Q: The target is the AMIN domain-containing protein from Desulfonema ishimotonii.

Target sequence: MRLLFLILIALPAKAQDTATETAGPAPRYHLEMVAVKKVSGNEEKIYFMFDGPRPPRTFFTETGPLRVVSVFSDTRPGRDVAMLDEADGRLVQTVRVGRHDEDGPDVWVVLDLVPGLEYELEHIFMEGKIYLLIVKKR

Starting antibody Fv: VH: QVQLKESGPGLVAPSQSLSITCTVSGFSRNVRQVNWVRQPPEKGLEWLGMIIEGVITIYNSALKSRLSITKDNSKSQVFLKMNSLQTDDTARYYCAMANKRFDLEYWGQGTLVTVSA VL: NIMMTQSPSSLAVSAGEKVTMSCKSSQSLYSEFYDQDMLAWYQQKPGQSPKLLIYWASNRASGVPDRFTGSGSGTDFTLTINSVQTEDLAVYYCHQHLDNRTFGGGTKLEIK

Folding the sequences together gives this model.
């Protein structure tokens, strides 16, 4: 609970660096792209391109507003990755990208979902560098 | 029921650009991934690149500086452009669509492009 | 970049004979996400486009005769045709899609 609560609070719209980022080695990987594609009123797709060998860990938040979090370990956002995307979709309202350095140099990508709906997630990893997250309305 | 058909110029002079159109019909609700593959006469298959939903393009690193893959949603078309052609770019050019496992299940018949002075 | 090496480059056999051909990758093709090797085999008959034969190293695609068997894992893969038919005259390509896409150089099968 404390970690999840801190995660929700610690990801403001600006996605700030912390003072602790200078303590460890530089992250090996980069999140090179985050893109949203609106497929229909029942399905929206989020594409992530990164150079890490494994897909992120993705989960719903347990408390507070309904969100989806994707955690990219040992990763820094690339120069062309927006920290905030006002996707303004029927399912995904915003996409926020932030650094999270407490347990290593991680990048957290947070999807703020339209409230009052039930969601399912599908995820696909392709070409060794593309993670596709599909947000579906039940 | 997925069908792909390539349309290209046939003969092109060296140093000019190649443009090929892939027309796609009958596609499903899967992630739409179209790949370009070429085959020089009497030689093997070479992957050139792909376009995924118009969101991501990835190119063969050896050819990346000369390639552009784009699409036109209104006509269900995908385009391959290759600049600075040389005679060793002579090949049959295929477009192929990935299935739900991202294997190249659907292929066009290919179009022959000859690069000759 | 993942390199794919096929051997032999060509072979000729009589109809009814068993054929094996090899495909080796420069690194493991195992995907932890899918729990599968991201290796496919394609058949290209003369004058035709490639056709998917085998996916995930050992699964036959729809309509592929059971004489075609894929095997192997990690970096070493084999395509076997248990009783070659005259219509099997083709070039056979292995293909990886773990990291971008790479075709092997092909194995040309001729029927005596």
């Amino acid at each position: 609970m404390r970690l999840l609560f801190l995660i929700l609070i610690a990801l403001p719209a600006k996605a700030q660096d912390t003072a602790t980022e200078t303590a460890g080695p530089a992250p090996r990987y980069h999140l090179e792209m985050v893109a949203v594609k609106k497929v229909s009123g029942n399905e929206e797709k989020i594409y992530f391109m990164f150079d890490g060998p494994r897909p992120p860990r993705t989960f719903f938040t347990e408390t507070g507003p309904l969100r989806v979090v994707s955690v990219f370990s040992d990763t820094r956002p690339g120069r062309d990755v927006a920290m905030l995307d006002e996707a303004d979709g029927r399912l995904v309202q915003t996409v926020r990208v932030g650094r999270h350095d407490e347990d290593g140099p991680d990048v957290w990508v947070v999807l703020d979902l339209v409230p009052g709906l039930e969601y399912e997630l599908e995820h696909i990893f392709m070409e060794g560098k593309i993670y596709l997250l599909i947000v579906k309305k039940r | 029921q997925v069908q792909l058909k390539e349309s290209g110029p046939g003969l092109v002079a060296p140093s000019q650009s190649l443009s090929i159109t892939c027309t796609v019909s009958g596609f499903s609700r899967n992630v739409r991934q179209v790949n370009w593959v070429r085959q020089p006469p009497e030689k093997g298959l070479e992957w050139l690149g792909m376009i995924i939903e118009g969101v991501i393009t990835i190119y063969n690193s050896a050819l990346k500086s000369r390639l552009s893959i784009t699409k036109d949603n209104s006509k269900s078309q995908v385009f391959l452009k290759m600049n600075s052609l040389q005679t060793d770019d002579t090949a049959r050019y295929y477009c192929a669509m990935a299935n739900k496992r991202f294997d190249l299940e659907y292929w066009g018949q290919g179009t022959l492009v000859t690069v000759s002075a | 970049n993942i390199m794919m090496t096929q051997s032999p480059s060509s072979l000729a056999v009589s109809a009814g004979e068993k054929v094996t051909m090899s495909c080796k990758s420069s690194q493991s093709l195992y995907s932890e996400f899918y729990d599968q090797d991201m290796l496919a085999w394609y058949q290209q008959k003369p004058g035709q486009s490639p056709k998917l034969l085998i996916y995930w190293a050992s699964n036959r695609a729809s309509g592929v005769p059971d004489r075609f068997t894929g095997s192997g894992s990690g970096t070493d893969f084999t395509l076997t045709i248990n009783s070659v038919q005259t219509e099997d005259l083709a070039v056979y390509y292995c293909h990886q899609h773990l990291d971008n896409r790479t075709f092997g150089g092909g194995t040309k099968l001729e029927i005596k």

A: Every structure and change in binding described here is a computational prediction, not an observation.

Q: With each chain numbered sequentially, does VH F102R/VL R101N weaken or strengthen binding to the target?

A: It is predicted to weaken binding greatly. VH Phe102, in CDR-H3, rests against target Ile124 and Met126. Arginine reaches the same pair, but its charge probably suits these nonpolar side chains poorly. In CDR-L3, VL Arg101 forms a salt bridge with target Glu127, whereas asparagine makes no lasting contact. The binder also shifts, and VH Gln33 and Met50 lose their contacts with Glu127. Neither mutation can be blamed alone, and the starting design remains the parent sequence.

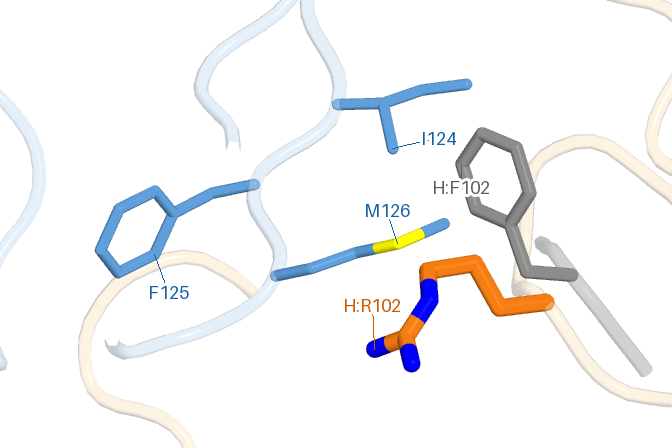
VH F102R beside target Ile124, Phe125 and Met126, with the old binder laid onto the new pose, the old side chain gray, the new one orange and target residues blue. These views use one predicted model apiece and draw its polar contacts as dashes; the text follows the consensus of the predictions, so the two can differ.

Q: Does VH I56T/I58Y strengthen how the binder holds onto the target?

A: No, predicted binding gets much weaker. Both isoleucines lie in CDR-H2, where Ile56 touches target Met33, Tyr47, Met49 and Ile130, and Ile58 meets target Met49 and Lys129. The mutant cannot be placed reliably, so its contacts are unknown. The smaller, more polar threonine may cover this greasy patch poorly, and tyrosine may crowd its edge.

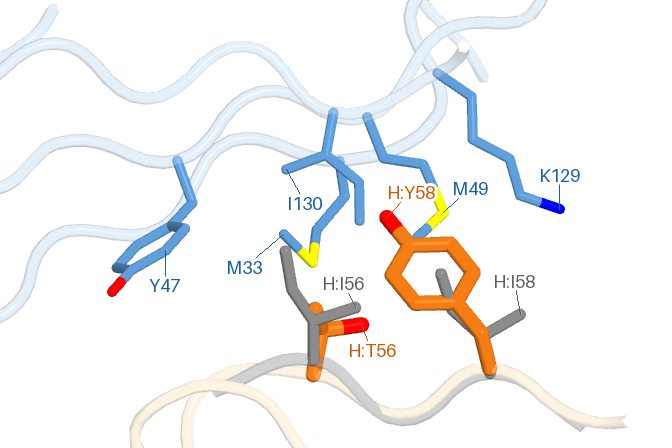
VH I56T/I58Y laid onto the parent's pose, with target Met33, Tyr47, Met49, Lys129 and Ile130.

Q: How does VH F102N/VL Y34H compare with the parent sequence in affinity?

A: Its computed affinity falls far short, and no dependable bound arrangement emerges. Asparagine removes the VH ring that lies on target Ile124 and Met126. VL Tyr34, in CDR-L1, leans on target Phe125 and hydrogen-bonds to its backbone, and the shorter histidine may be unable to do both. Either change could loosen the grip on this target strand.

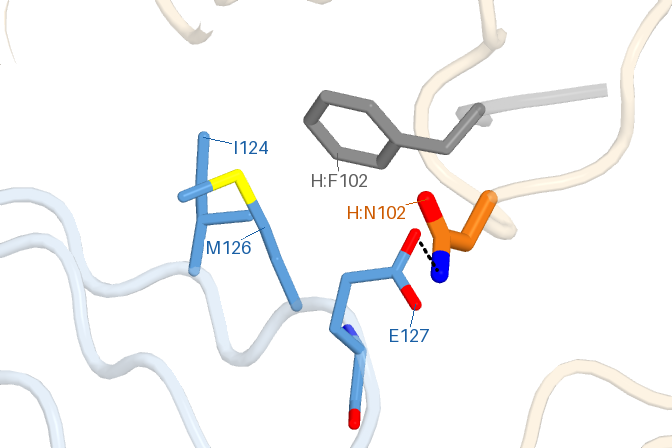
VH F102N with target Ile124, Met126 and Glu127.

Q: Suppose VH Q33E/VL Y34G were present. Would the antibody become a poorer binder?

A: Yes, a much poorer one in the prediction. VH Gln33, in CDR-H1, hydrogen-bonds to target Glu127, so glutamate would bring two negative charges together. Glycine at VL 34 removes the whole side chain that engages target Phe125. Both are plausible costs, though the mutant has no trustworthy pose to confirm either.

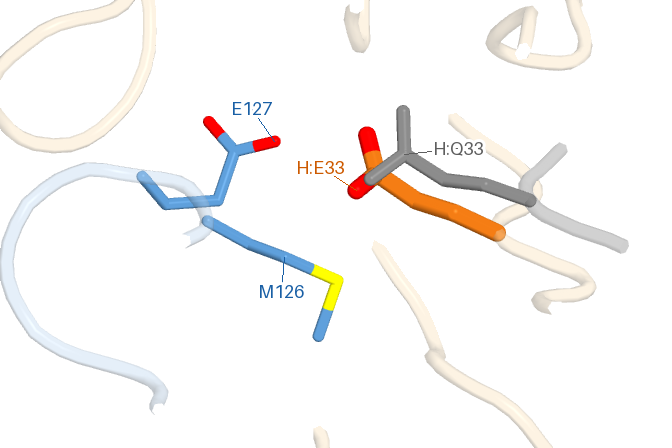
VH Q33E with target Met126 and Glu127.

Q: Does VH L104S/VL L98F weaken or strengthen binding?

A: It strengthens predicted binding, and this mutant becomes the parent sequence. VH 104, in CDR-H3, has no stable contact with the target as either leucine or serine. VL 98, in CDR-L3, keeps the same backbone-to-backbone hydrogen bond with target Gly128. These contacts do not explain the gain or show which mutation supplies it.

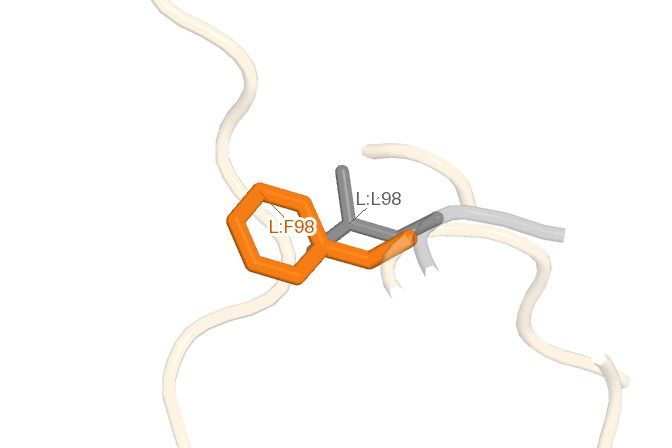
VL L98F, with no target residue near enough to be drawn.

Q: Does adding VH E53D/I58L tighten the binder's hold?

A: Yes, the modelled hold is stronger, and both CDR-H2 mutations join the parent sequence. VH Glu53 forms salt bridges with target Lys37 and Lys45, a backbone hydrogen bond with Lys37 and a hydrogen bond with Tyr47. The shorter aspartate gives up the Lys37 salt bridge, keeps the rest and settles against Tyr47. VH Ile58 touches only target Lys129 in the parent, while leucine also reaches Glu127 and Ile130.

Elsewhere, VH Asn30 gains a hydrogen bond to target Glu122 and VL Arg101 packs against Glu127, although VH Ile56 loses target Met49. A closer overall fit may be the reason, but the credit cannot be divided between the mutations.

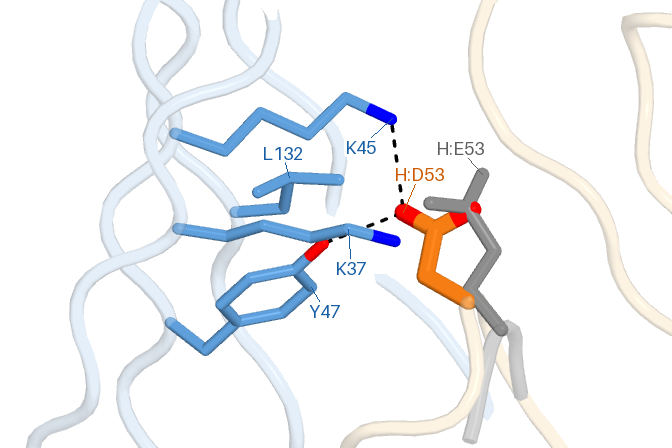
VH E53D with target Lys37, Lys45, Tyr47 and Leu132.

Q: How does the affinity of VH F102L/VL Y34T compare with that of this parent sequence?

A: It is predicted to fall far below it. Leucine at VH 102 is hydrophobic, yet it fails to keep the phenylalanine's contacts with target Ile124 and Met126. Threonine at VL 34 only grazes target Phe125 and loses the hydrogen bond to its backbone. VH Asn30 also lets go of target Lys45 and Glu122, and VH Val31 of target Leu132. This suggests that the reach and broad faces of the aromatic rings matter.

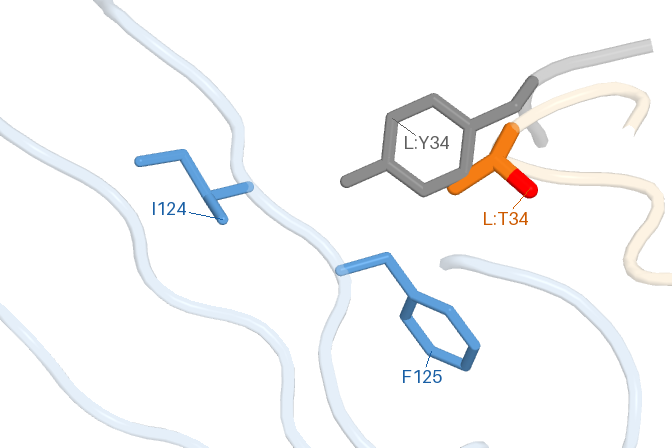
VL Y34T with target Ile124 and Phe125.

Q: Suppose the parent sequence carried VH D53T/VL Y34V. Would it bind more poorly?

A: Yes, it is expected to bind far more poorly, with no clear docking position. Threonine lacks the charge that pairs VH Asp53 with target Lys45. Valine has neither the ring nor the hydroxyl that VL Tyr34 offers to target Phe125. Either loss, or both, could be responsible.

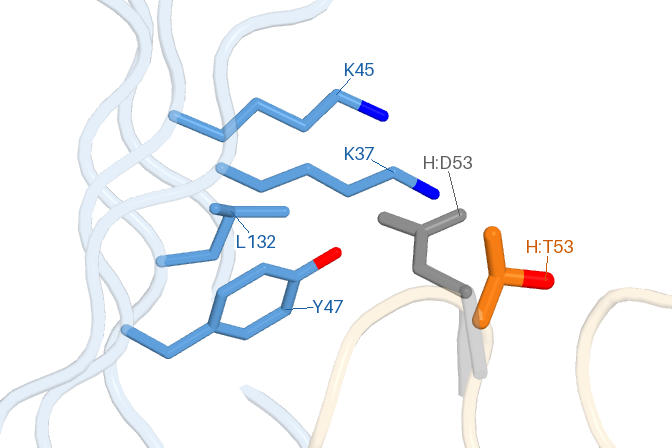
VH D53T with target Lys37, Lys45, Tyr47 and Leu132.

Q: Is binding weakened or strengthened by VL N100G/R101D?

A: It is strengthened in the prediction, so both CDR-L3 mutations are carried forward. Glycine keeps the backbone hydrogen bond between VL 100 and target Glu127 but loses the asparagine's hydrogen bond to target Lys129. At VL 101, the arginine's salt bridge and packing with Glu127 give way to an aspartate with a like charge close by. These changes look unfavorable and do not account for the improvement. Glycine might let the loop sit more comfortably, but that is conjecture.

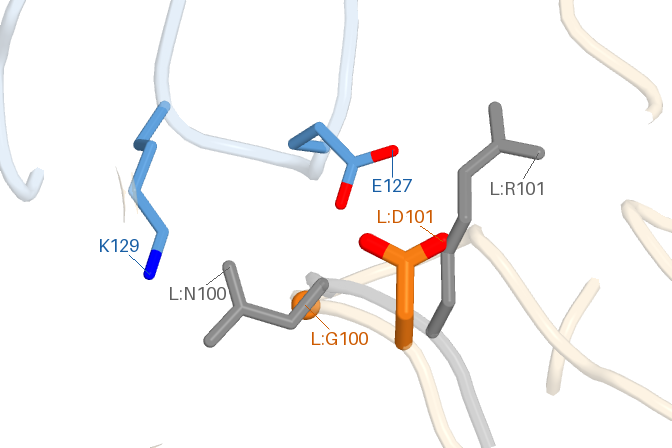
VL N100G/R101D with target Glu127 and Lys129.

Q: Does VH I56Y/VL D99K give a firmer hold on the target?

A: No, computed binding gets much weaker, and the complex has no reliable structure. Tyrosine may be too bulky for the place VH Ile56 occupies among target Met33, Tyr47, Met49 and Ile130. VL Asp99, in CDR-L3, forms a salt bridge with target Lys129, and lysine would probably turn that attraction into repulsion.

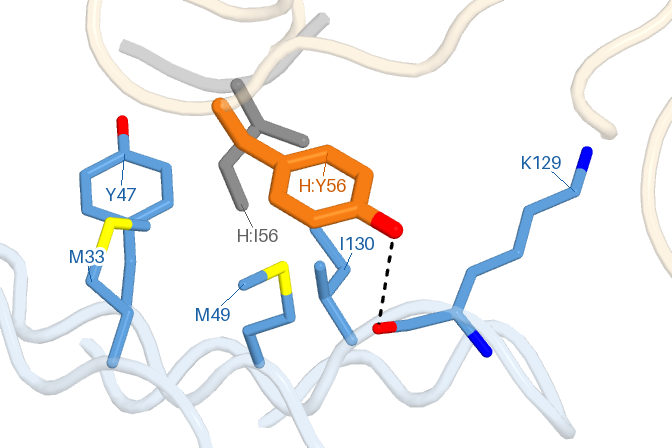
VH I56Y with target Met33, Tyr47, Met49, Lys129 and Ile130.

Q: Where does VH L58F/VL Y34R stand in affinity relative to the parent sequence?

A: Its predicted affinity is far lower. VH Leu58 fits against target Glu127, Lys129 and Ile130, where a rigid ring may lack room. Arginine at VL 34 puts a flexible, charged chain in place of the ring lying on target Phe125. The mutant's placement is too uncertain to show what either new residue touches.

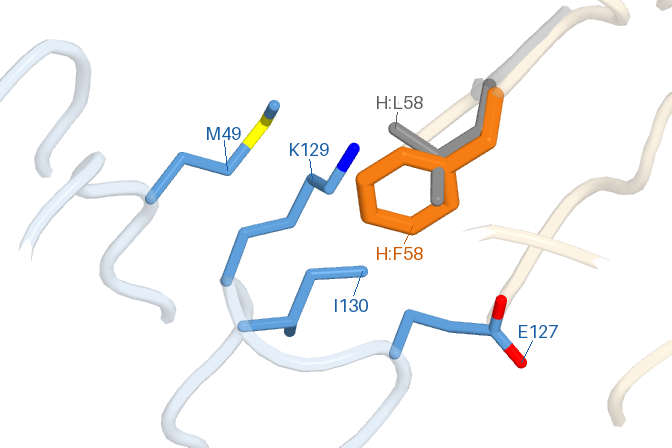
VH L58F laid onto the parent's pose, with target Met49, Glu127, Lys129 and Ile130.

Q: If VL F33Y/D101H were present, would this be a poorer binder?

A: Yes, a far poorer one as modelled. VL Phe33, in CDR-L1, nestles against target Pro55, His123, Ile124 and Phe125. Tyrosine keeps three of these contacts and trades packing on His123 for a hydrogen bond to its backbone. Histidine at VL 101 removes the like-charge pairing, touching target Glu127 and hydrogen-bonding to it. However, VL Gly100 loses its backbone hydrogen bond to Glu127. That loss may outweigh the new bonds, although the contacts do not fully explain so large a drop.

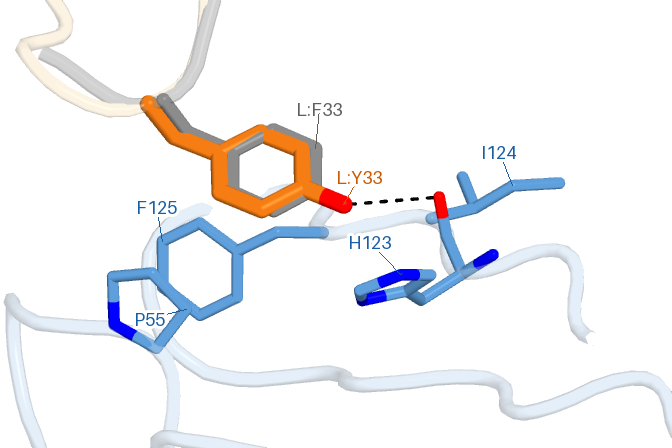
VL F33Y with target Pro55, His123, Ile124 and Phe125.

Q: Does VH Q33I/D53Y weaken or strengthen binding?

A: It weakens predicted binding sharply and leaves no credible pose. VH Gln33 only brushes target Met126 and Glu127 in the parent, so the effect of isoleucine is hard to judge. Tyrosine at VH 53 removes the charge facing target Lys45 and adds bulk beside Tyr47, a plausible cost that this pair cannot isolate.

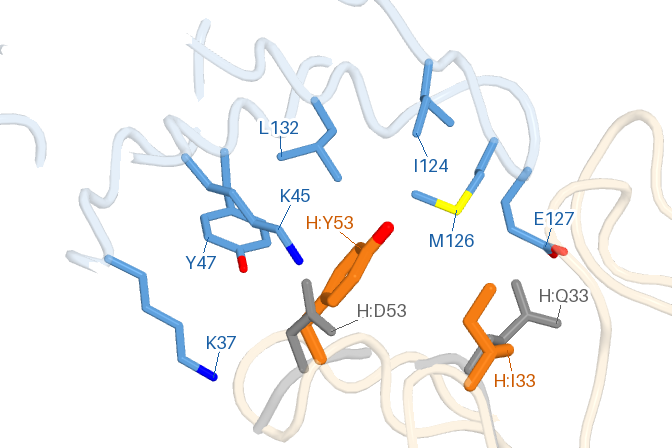
VH Q33I/D53Y laid onto the parent's pose, with target Lys37, Lys45, Tyr47, Met126 and Glu127 among the residues drawn.

Q: Does VH L58N/VL F33I strengthen the grip on the target?

A: No, binding is expected to be much weaker, and the mutant's position is unresolved. Asparagine is close to leucine in size but polar, which may spoil the packing of VH 58 against target Lys129 and Ile130. Isoleucine at VL 33 probably cannot span target Pro55 and His123 through Phe125 as the flat ring does.

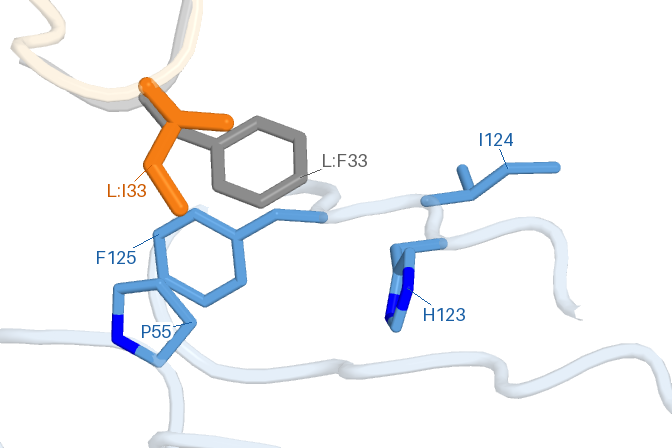
VL F33I laid onto the parent's pose, with target Pro55, His123, Ile124 and Phe125.

Q: Which design comes out best overall?

A: The one carrying VH E53D/I58L/L104S and VL L98F/N100G/R101D. It is predicted to bind far better than the starting design, and its interface is modelled with confidence.

Final sequence: VH: QVQLKESGPGLVAPSQSLSITCTVSGFSRNVRQVNWVRQPPEKGLEWLGMIIDGVITLYNSALKSRLSITKDNSKSQVFLKMNSLQTDDTARYYCAMANKRFDSEYWGQGTLVTVSA VL: NIMMTQSPSSLAVSAGEKVTMSCKSSQSLYSEFYDQDMLAWYQQKPGQSPKLLIYWASNRASGVPDRFTGSGSGTDFTLTINSVQTEDLAVYYCHQHFDGDTFGGGTKLEIK

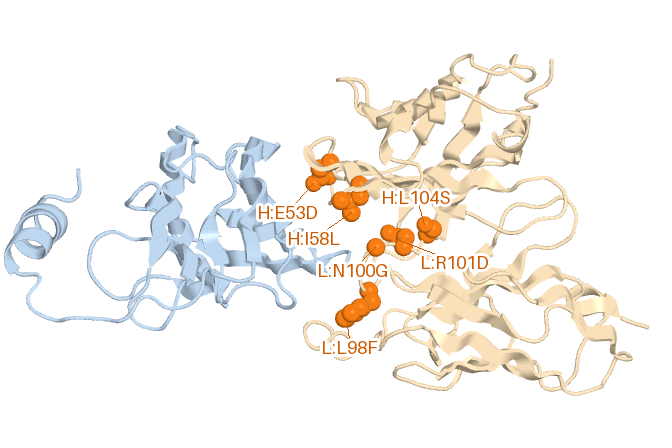
The whole final complex, with the target pale blue, the binder pale orange and the side chains that differ from the start as orange spheres.

Q: What does this target want from a binder?

A: Because the mutations come in pairs, each preference is an inference. The predictions favor aromatic rings along target residues 123 to 126: phenylalanine at VH 102 and VL 33, and tyrosine at VL 34, which also bonds to the target backbone. In CDR-H2 they favor medium-sized aliphatic side chains, with VH Ile56 on the patch around target Tyr47 and VH Leu58 beside target Ile130, plus a short acid at VH 53 facing target Lys45.

The best design also pairs VL Glu32 and Asp99 with target Arg54 and Lys129, and bonds the backbone of VL 98 and 100 to target Gly128 and Glu127. A salt bridge to Glu127 appears dispensable.

The predictions argue against replacing the three rings, putting polar or aromatic residues at VH 56 or 58, removing the acids at VH 53 or VL 99, and gaining side-chain hydrogen bonds at the expense of the CDR-L3 backbone pairing.